Designing a minibinder against an archaeal PC4 domain protein

The target is the transcriptional coactivator p15 (PC4) C-terminal domain-containing protein from Candidatus Woesearchaeota archaeon.

Target sequence: MTQENTNNGGMPEKKFSTGVIQATVWKNKGQSKDGQETEFRTISLQRRYTDKSGEWKSTNSMRINDLPKAALVLHKAYEYVVLKDIEQQEATAM

Starting binder sequence: DDDDDDEYYIITVIIKELGDAKNGEAAYEFTIEMKSVKTGNVFTISGKVGRKGWKEIMKEFLEEIIEELKKSDLDDDETKEAIKLLKKLIKSLS

Backbone model:
């Protein structure tokens, strides 16, 4: 399977794909002003392709007919992040 | 449509959970940038939103994608179906 160990200091938490168009939810670490370790999520969009050697690569360059797919997977990734935020709020409010 | 070579878009999406939102209204910071490689035109939307505000951001992004699809060749059945699906998604966000 394609390995993808990018790059922004976080780890992929969840991916949403339609063909080669992917939205990735990343879980990242940071610190609050009082020094406490925190986590926060980011979302990125990528198109996957194979180069001449057959290796899988990523780009943020998309063709016009990739745009609806990009919108769809971005929307799904956002819904996922909101769901996770709701779950955390429920745990805290107890 | 069958000339599938030069119409590319550079899409940068940054969505980040906010850790310090004390008032609770803004939970996410976002930037969506879409650049047409062919024309150099840039669409940008950015800001801070709560959980509900994403619907408006997604509508604006989807409307821009529809505009780009309409500027392309509309004789293509794939493009016509994409516009229909995007309009349905916009309607569901209302």
């Amino acid at each position: 399977m394609t390995q993808e160990n990018t790059n922004n200091g976080g780890m992929p938490e969840k991916k949403f794909s339609t063909g080669v168009i992917q939205a990735t939810v990343w879980k990242n670490k940071g610190q609050s002003k009082d020094g406490q370790e925190t986590e926060f999520r980011t979302i990125s969009l990528q198109r996957r392709y194979t180069d001449k050697s057959g290796e899988w690569k990523s780009t943020n360059s998309m063709r016009i007919n990739d745009l609806p797919k990009a919108a769809l997977v971005l929307h799904k990734a956002y819904e996922y992040v909101v769901l996770k935020d709701i779950e955390q709020q429920e745990a805290t409010a107890m | 449509d069958d000339d599938d070579d030069d119409e590319y878009y550079i899409i940068t999406v940054i969505i980040k959970e906010l850790g310090d939102a004390k008032n609770g209204e803004a939970a996410y910071e976002f930037t969506i940038e879409m650049k047409s490689v062919k024309t150099g035109n840039v669409f940008t939307i950015s800001g801070k939103v709560g959980r509900k505000g994403w619907k408006e951001i997604m509508k604006e992004f989807l409307e821009e994608i529809i505009e780009e699809l309409k500027k392309s060749d509309l004789d293509d059945d794939e493009t016509k179906e994409a516009i229909k699906l995007l309009k349905k998604l916009i309607k569901s966000l209302s």

All structures and binding outcomes here are computed predictions, and none has been measured.

1. Problem: The binder's Tyr9 pairs its backbone with target Met62 and rests against target Ile64 and Leu67. Its Ile14 grazes target Ile43, and its Asp76 has no lasting contact. What do Y9F, I14K and D76E do? Solution: The candidate scores level with the starting design, which remains the incumbent. Phe9 keeps the tyrosine's contacts, suggesting that the hydroxyl is dispensable, while Lys14 and Glu76 stay clear of the target.

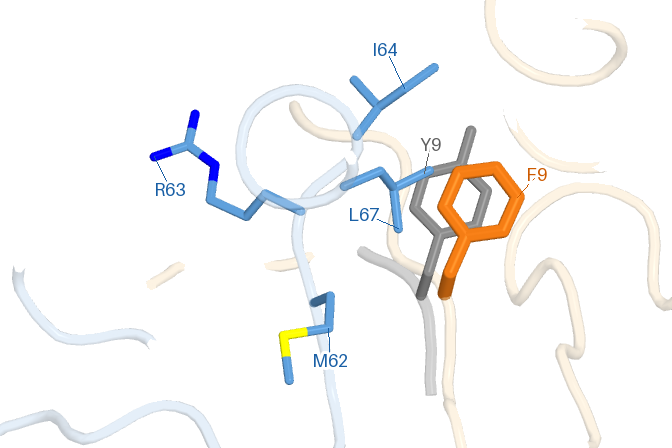
Y9F beside target Met62, Arg63, Ile64 and Leu67, with the old side chain gray, the new one orange and target residues blue. In every panel, a dashed line is a polar contact in that particular model; a bond that most other predictions lack is treated as absent in the text.

2. Problem: In the binder, Asp4 is free, Glu7 makes a backbone hydrogen bond with target Ile64, Lys16 lies on target Phe40 and Thr42, and Tyr28 meets target Val81. How do D4T, E7D, K16A and Y28F fare? Solution: Predicted binding is about the same, so the incumbent stays. Thr4 and Asp7 only brush the target, Ala16 loses contact, and Phe28 meets target Asp85. New contacts with the target's Tyr78 and Glu79 may offset the losses.

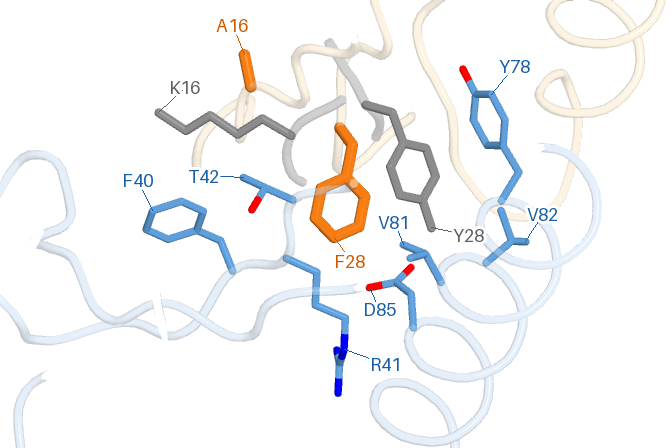
Y28F and K16A near target Phe40, Thr42, Val81 and Asp85.

3. Problem: On the binder's helices, Glu63 has no stable partner and Thr79 skims target Asn65. Do E63K and T79A matter? Solution: Little change in affinity is expected, and neither is kept. Neither new residue engages the target, which probably explains why even a charge reversal is tolerated.

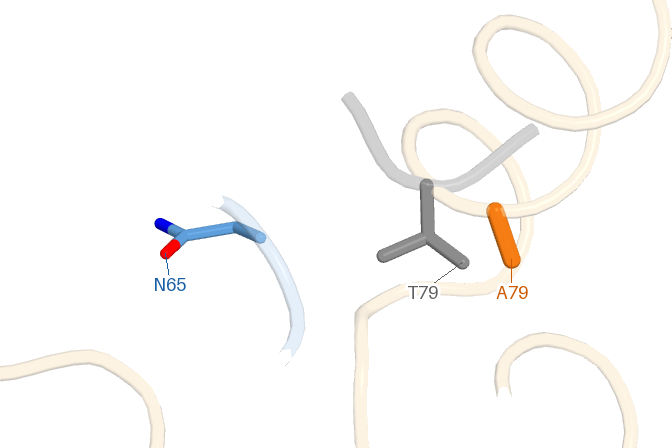
T79A near target Asn65.

4. Problem: Binder Glu17 forms a salt bridge and backbone bonds with target Arg41. In a binder loop, Gly50 grazes target Tyr78 and Arg51 leans on target Val82 and Ile86. What follows from E17Y, G50L and R51M? Solution: The candidate scores below the incumbent. Tyr17 only brushes target Glu39, Leu50 finds no partner, and Met51 meets target Val82 and Asp85. Losing the bonds to Arg41 is a plausible cause, though no mutation is isolated.

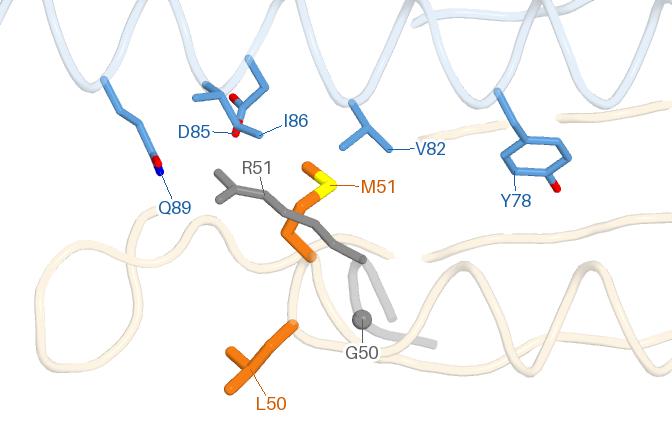
R51M and G50L near target Tyr78, Val82, Asp85 and Ile86.

5. Problem: The binder's Ile10 touches target Ser61, its Met58 target Leu74 and His75, and its Leu69 target Ile64. Would I10T, M58I and L69V help or hurt? Solution: They are expected to hurt. Thr10 loosens its contact, but Val69 keeps its partner and Ile58 adds target Tyr78. The contacts offer no clear explanation.

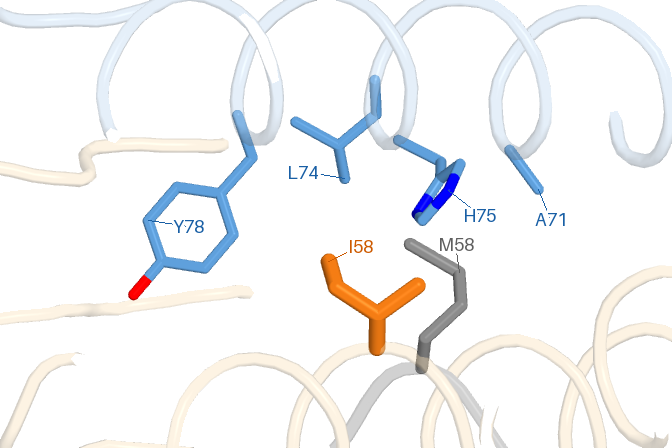
M58I beside target Ala71, Leu74, His75 and Tyr78.

6. Problem: Binder Tyr9 and Ile10 run along the target's Ser61 to Ile64 loop, Phe61 covers target Ala71 and Leu74, and Glu68 skims target Ile64. What about Y9F, I10W, F61A and E68I? Solution: Predicted binding is weaker. Phe9 holds its place, Trp10 adds target Asn60 and Ile68 reaches target Leu67, but Ala61 loses the target helix. Removing the large nonpolar ring may leave a gap that the additions cannot repay.

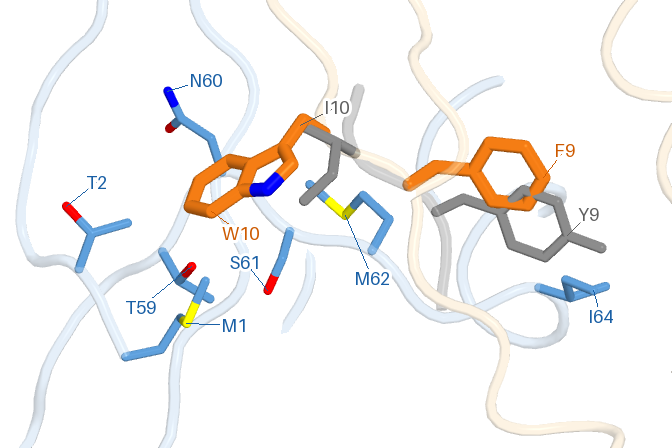
Y9F and I10W beside target Asn60, Ser61, Met62 and Ile64.

7. Problem: Binder Ile15 pairs with target Ile43, while binder Glu68 and Leu69 lie by target Ile64. How do I15M, E68M and L69F compare? Solution: The candidate roughly ties with the incumbent and is not kept. Met15 adds target Val81, Met68 meets target Leu67, and Phe69 adds target Pro68. Backbone bonds vanish at binder positions 7 and 15, perhaps cancelling the extra nonpolar contact.

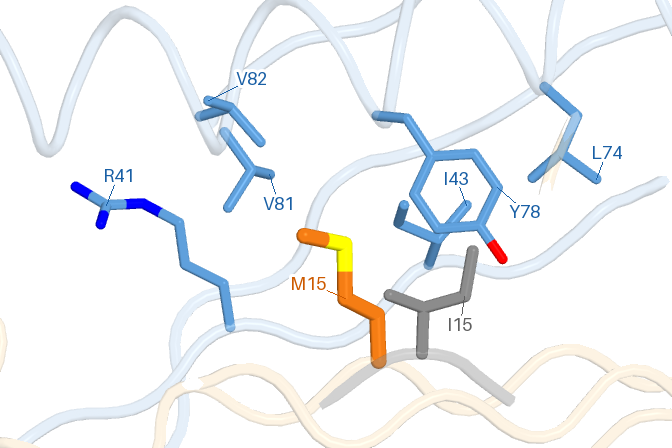
I15M near target Ile43, Tyr78 and Val81.

8. Problem: The binder's Tyr28 sits against target Val81, its Ile65 against target Leu67, and its Glu78 just within reach of target Asn65. What is the effect of Y28L, I65F and E78D? Solution: The set is expected to reduce affinity. Leu28 moves to target Val82, and the others keep their partners. The lost ring at 28 or added bulk at 65 could be responsible, but the contacts do not settle it.

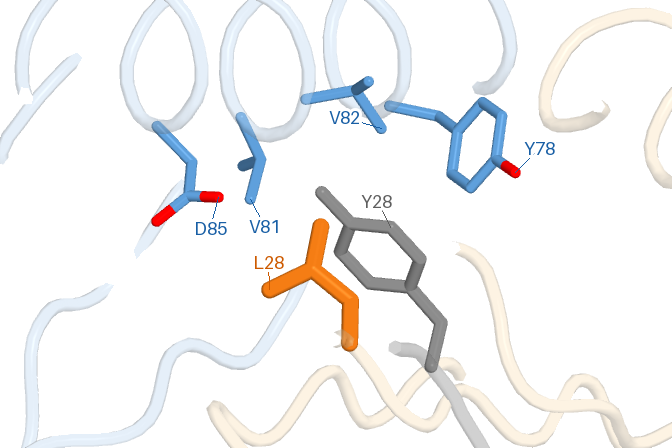
Y28L near target Tyr78, Val81, Val82 and Asp85.

9. Problem: Binder Tyr9, Ile10 and Ile11 line target Asn60 to Met62, with the outer two bonding through their backbones and touching target Leu67. What happens with Y9G, I10F and I11Y? Solution: Predicted binding is far weaker, and the binder cannot be placed reliably. Glycine removes a nonpolar anchor and favors strands poorly, while the new rings may crowd the site. Both explanations are conjecture.

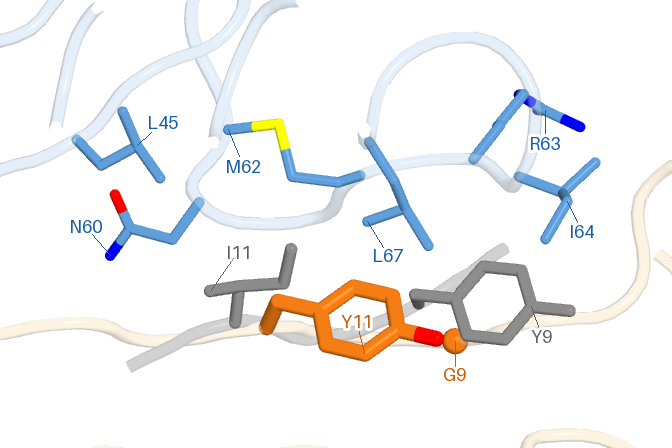
I11Y and Y9G with target Asn60, Met62, Ile64 and Leu67.

10. Problem: Near the binder's N-terminus, Asp3 is unengaged and Tyr8 rests on target Arg63. Where do D3Y and Y8G lead? Solution: The candidate scores above the incumbent and replaces it, carrying both mutations forward. Tyr3 stays free and Gly8 only skims the target, but the binder shifts. Its Val13 now pairs with target Ile43 and its Ile14 meets target Thr42, while backbone bonds to target Asn60 and Ile64 disappear. Glycine's flexibility may let the strand settle differently.

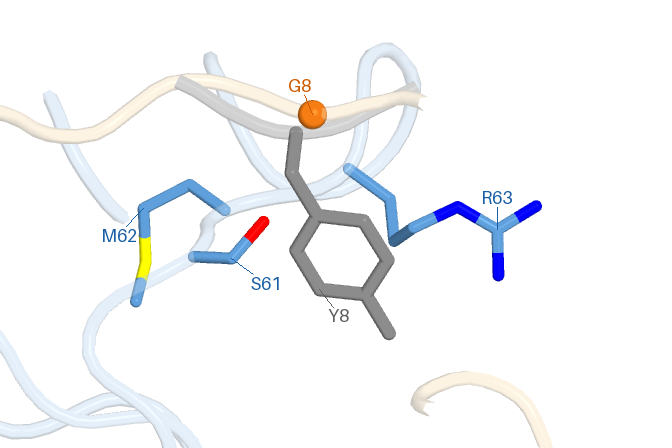
Y8G near target Ser61, Met62 and Arg63, with the old binder laid onto the new pose.

11. Problem: Binder Val37 grazes target Ser61, and binder Leu86 grazes target Pro68 and Ala71. What do V37E and L86F bring? Solution: Predicted binding is weaker. Glu37 hydrogen-bonds to Ser61 and Phe86 presses on both its neighbors, yet binder Phe30 loses target Val82 and binder Glu17 nears the like-charged target Glu39. The larger ring may nudge the binder out of place.

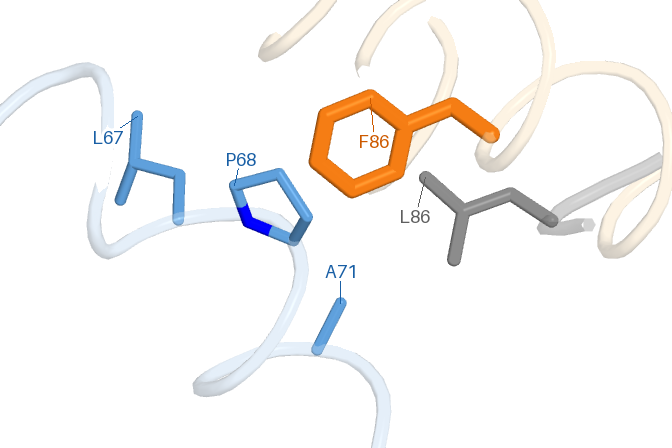
L86F beside target Leu67, Pro68 and Ala71.

12. Problem: Binder Gly8 and Tyr9 flank target Met62 to Ile64, Phe30 covers target Tyr78 and Val82, and Leu62 skims target Ala71. How do G8L, Y9I, F30L and L62Y fare? Solution: They are expected to hurt. Leu8 meets target Arg63, Ile9 keeps its contacts, Tyr62 hydrogen-bonds to target His75, and Leu30 disengages. The binder shifts, trading Val13's pairing with target Ile43 for the earlier bond to target Asn60, which may be the poorer arrangement.

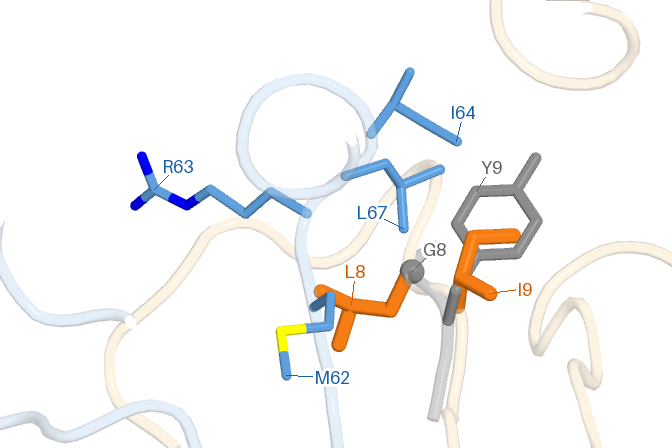
Y9I and G8L near target Met62, Arg63, Ile64 and Leu67, with the old binder laid onto the new pose.

13. Problem: The binder's Asp4 is free, its Ile11 touches target Leu45, and its Leu86 lightly meets target Pro68 and Ala71. What comes of D4E, I11L and L86Y? Solution: The candidate scores far below the incumbent. Glu4 remains free, Tyr86 sits on Pro68, and Leu11 adds target Met62 and a backbone bond to target Asn60. The pose shifts, and binder Val13 and Ile15 lose their pairing with target Ile43 and Arg41, a likely cost.

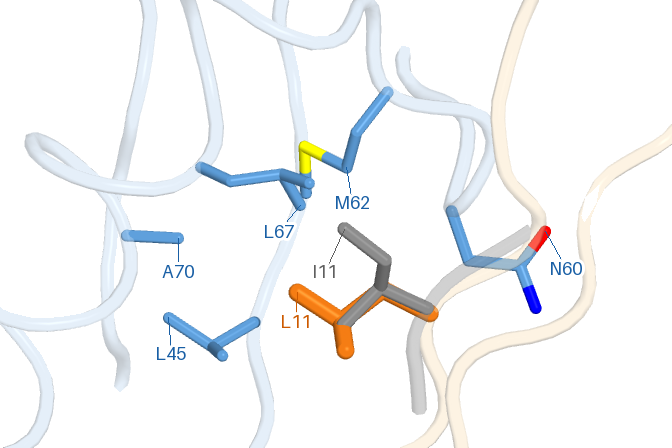
I11L near target Leu45, Asn60 and Met62, with the old binder laid onto the new pose.

14. Problem: Binder Phe61 rests on target Leu74, and binder Ala82 on target Pro68. What do F61I and A82W change? Solution: A large reduction in affinity is expected. Ile61 hardly reaches Leu74, while Trp82 spreads across target Pro68, Lys69 and Leu72. Binder Val13 and Phe30 lose their hold on the target helix, so the tryptophan may act as a wedge, and the missing phenylalanine may add to the damage.

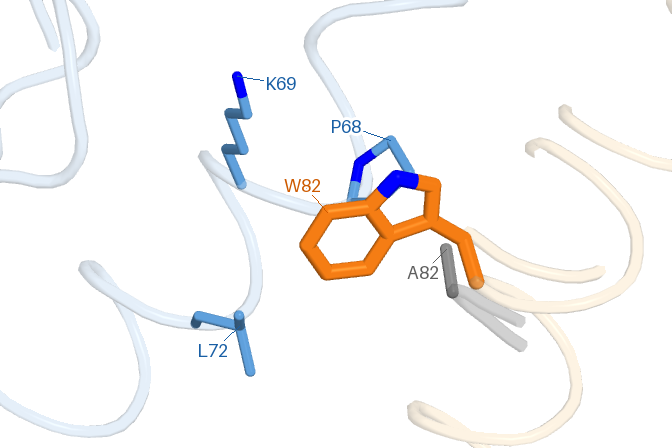
A82W beside target Pro68, Lys69 and Leu72.

15. Problem: Binder Tyr28 touches target Asp85, and Leu89 touches target His75. Binder Trp54 covers target Tyr78, Glu79 and Val82, with a backbone hydrogen bond to Tyr78. How do Y28W, W54P and L89F perform? Solution: Predicted binding is weaker. Trp28 meets Val82 and Phe89 adds target Ala71 and Leu72, but Pro54 loses Glu79 and the hydrogen bond. Proline is much smaller and has no backbone NH, making it the likeliest cause.

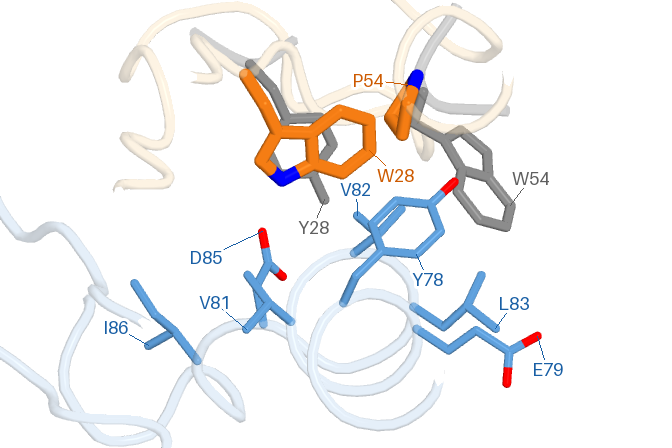
W54P and Y28W near target Tyr78, Glu79, Val82 and Asp85.

16. Problem: Binder Tyr28 lies against target Asp85 and Val37 skims target Ser61, while binder Glu78 and Lys87 have no lasting partners. What results from Y28W, V37E, E78D and K87E? Solution: They are expected to enhance affinity, and all four enter the new incumbent. Trp28 spans target Val82, Asp85 and Ile86 and hydrogen-bonds to Asp85, Glu37 bonds to Ser61, and the others remain free. A broad ring with a hydrogen-bond donor plausibly suits this mixed patch. However, Y28W, V37E and E78D each appear in an earlier losing candidate, so context evidently matters.

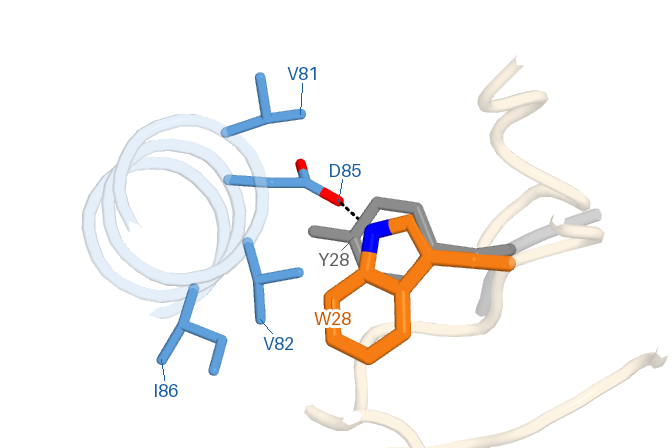
Y28W beside target Val81, Val82, Asp85 and Ile86.

17. Problem: Binder Ile14 and Lys16 lightly touch the target strand around Phe40, and binder Phe30 covers target Tyr78 and Val82. Do I14S, K16L and F30L make a difference? Solution: Predicted binding is essentially unchanged, and the incumbent stands. Ser14 still skims the strand, Leu16 settles on Phe40, and Leu30 keeps only Tyr78. A ring at 30 seems optional in this setting.

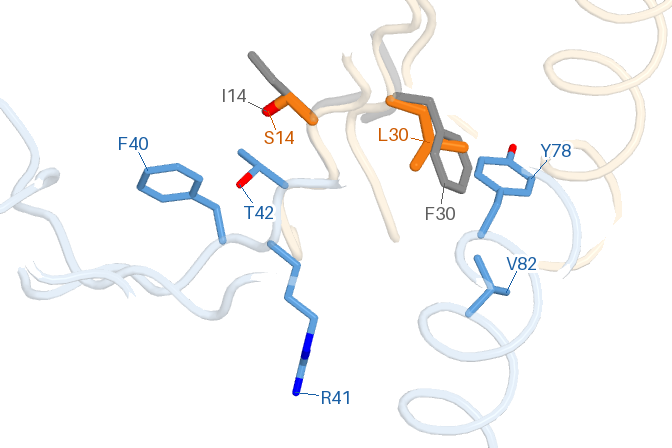
I14S and F30L near target Phe40, Thr42, Tyr78 and Val82.

18. Problem: Binder Ile15 pairs with target Arg41 and nestles against target Ile43 and Val81, while binder Ala82 touches target Pro68. What is the result of I15A and A82S? Solution: The candidate scores far below the incumbent. Ser82 retains Pro68, but Ala15 keeps only Ile43, and the binder shifts, breaking its backbone pairing with Arg41 and Ile43. Alanine is probably too small to anchor the strand, although a polar serine against proline may also contribute.

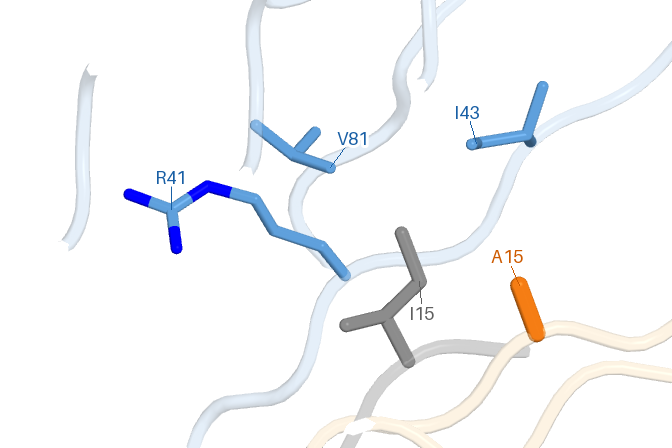
I15A beside target Arg41, Ile43 and Val81.

19. Problem: Binder Ala26 makes a backbone hydrogen bond to target Gln89, Phe30 lies on target Tyr78 and Val82, and Leu85 has no stable contact. How do A26L, F30I and L85F fare? Solution: Predicted binding is stronger, and all three are kept. Leu26 lies across target Asp85, Ile86 and Gln89, Ile30 retains Tyr78, and Phe85 reaches target Leu72. Binder Arg51 also gains a hydrogen bond to Gln89. Wider coverage of the target helix probably helps, though the credit cannot be divided.

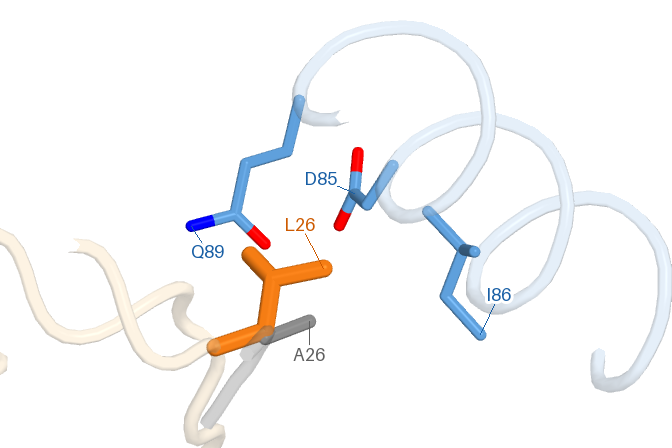
A26L beside target Asp85, Ile86 and Gln89.

Candidate 19 is the best design overall. It scores far above the start, has a confidently predicted interface, and carries D3Y, Y8G, A26L, Y28W, F30I, V37E, E78D, L85F and K87E.

Final binder sequence: DDYDDDEGYIITVIIKELGDAKNGELAWEITIEMKSEKTGNVFTISGKVGRKGWKEIMKEFLEEIIEELKKSDLDDDDTKEAIKFLEKLIKSLS

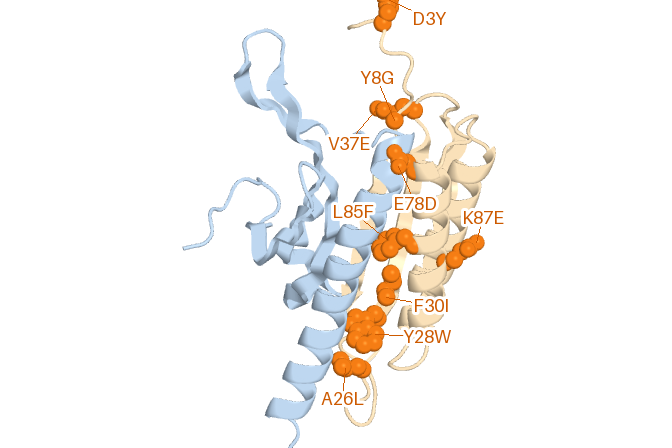
The whole final complex, with the target pale blue, the binder pale orange and side chains that differ from the start as orange spheres.

For this target, the predictions favor a binder strand that pairs Tyr9, Val13 and Ile15 with target Met62, Ile43 and Arg41, respectively. These positions and Ile11 suit substantial nonpolar side chains, and a glycine just before the strand accompanies the preferred alignment.

Along the target helix, the predictions favor large hydrophobic binder residues: Phe85 on Leu72, Phe61 on Leu74, Met58 and Trp54 around Tyr78, and Trp28 and Leu26 by Ile86. Polar links complete the fit, from binder Trp28 to target Asp85, Arg51 to target Gln89 and Glu90, and Glu37 to target Ser61.

Because the mutations come in groups, the cautions are inferences. The predictions disfavor shrinking binder residues 15, 54 or 61, placing glycine at 9, replacing the alanine at 82, or adding a ring at 86. Above all, they disfavor extra contacts that come at the price of the strand pairing with target Arg41 and Ile43.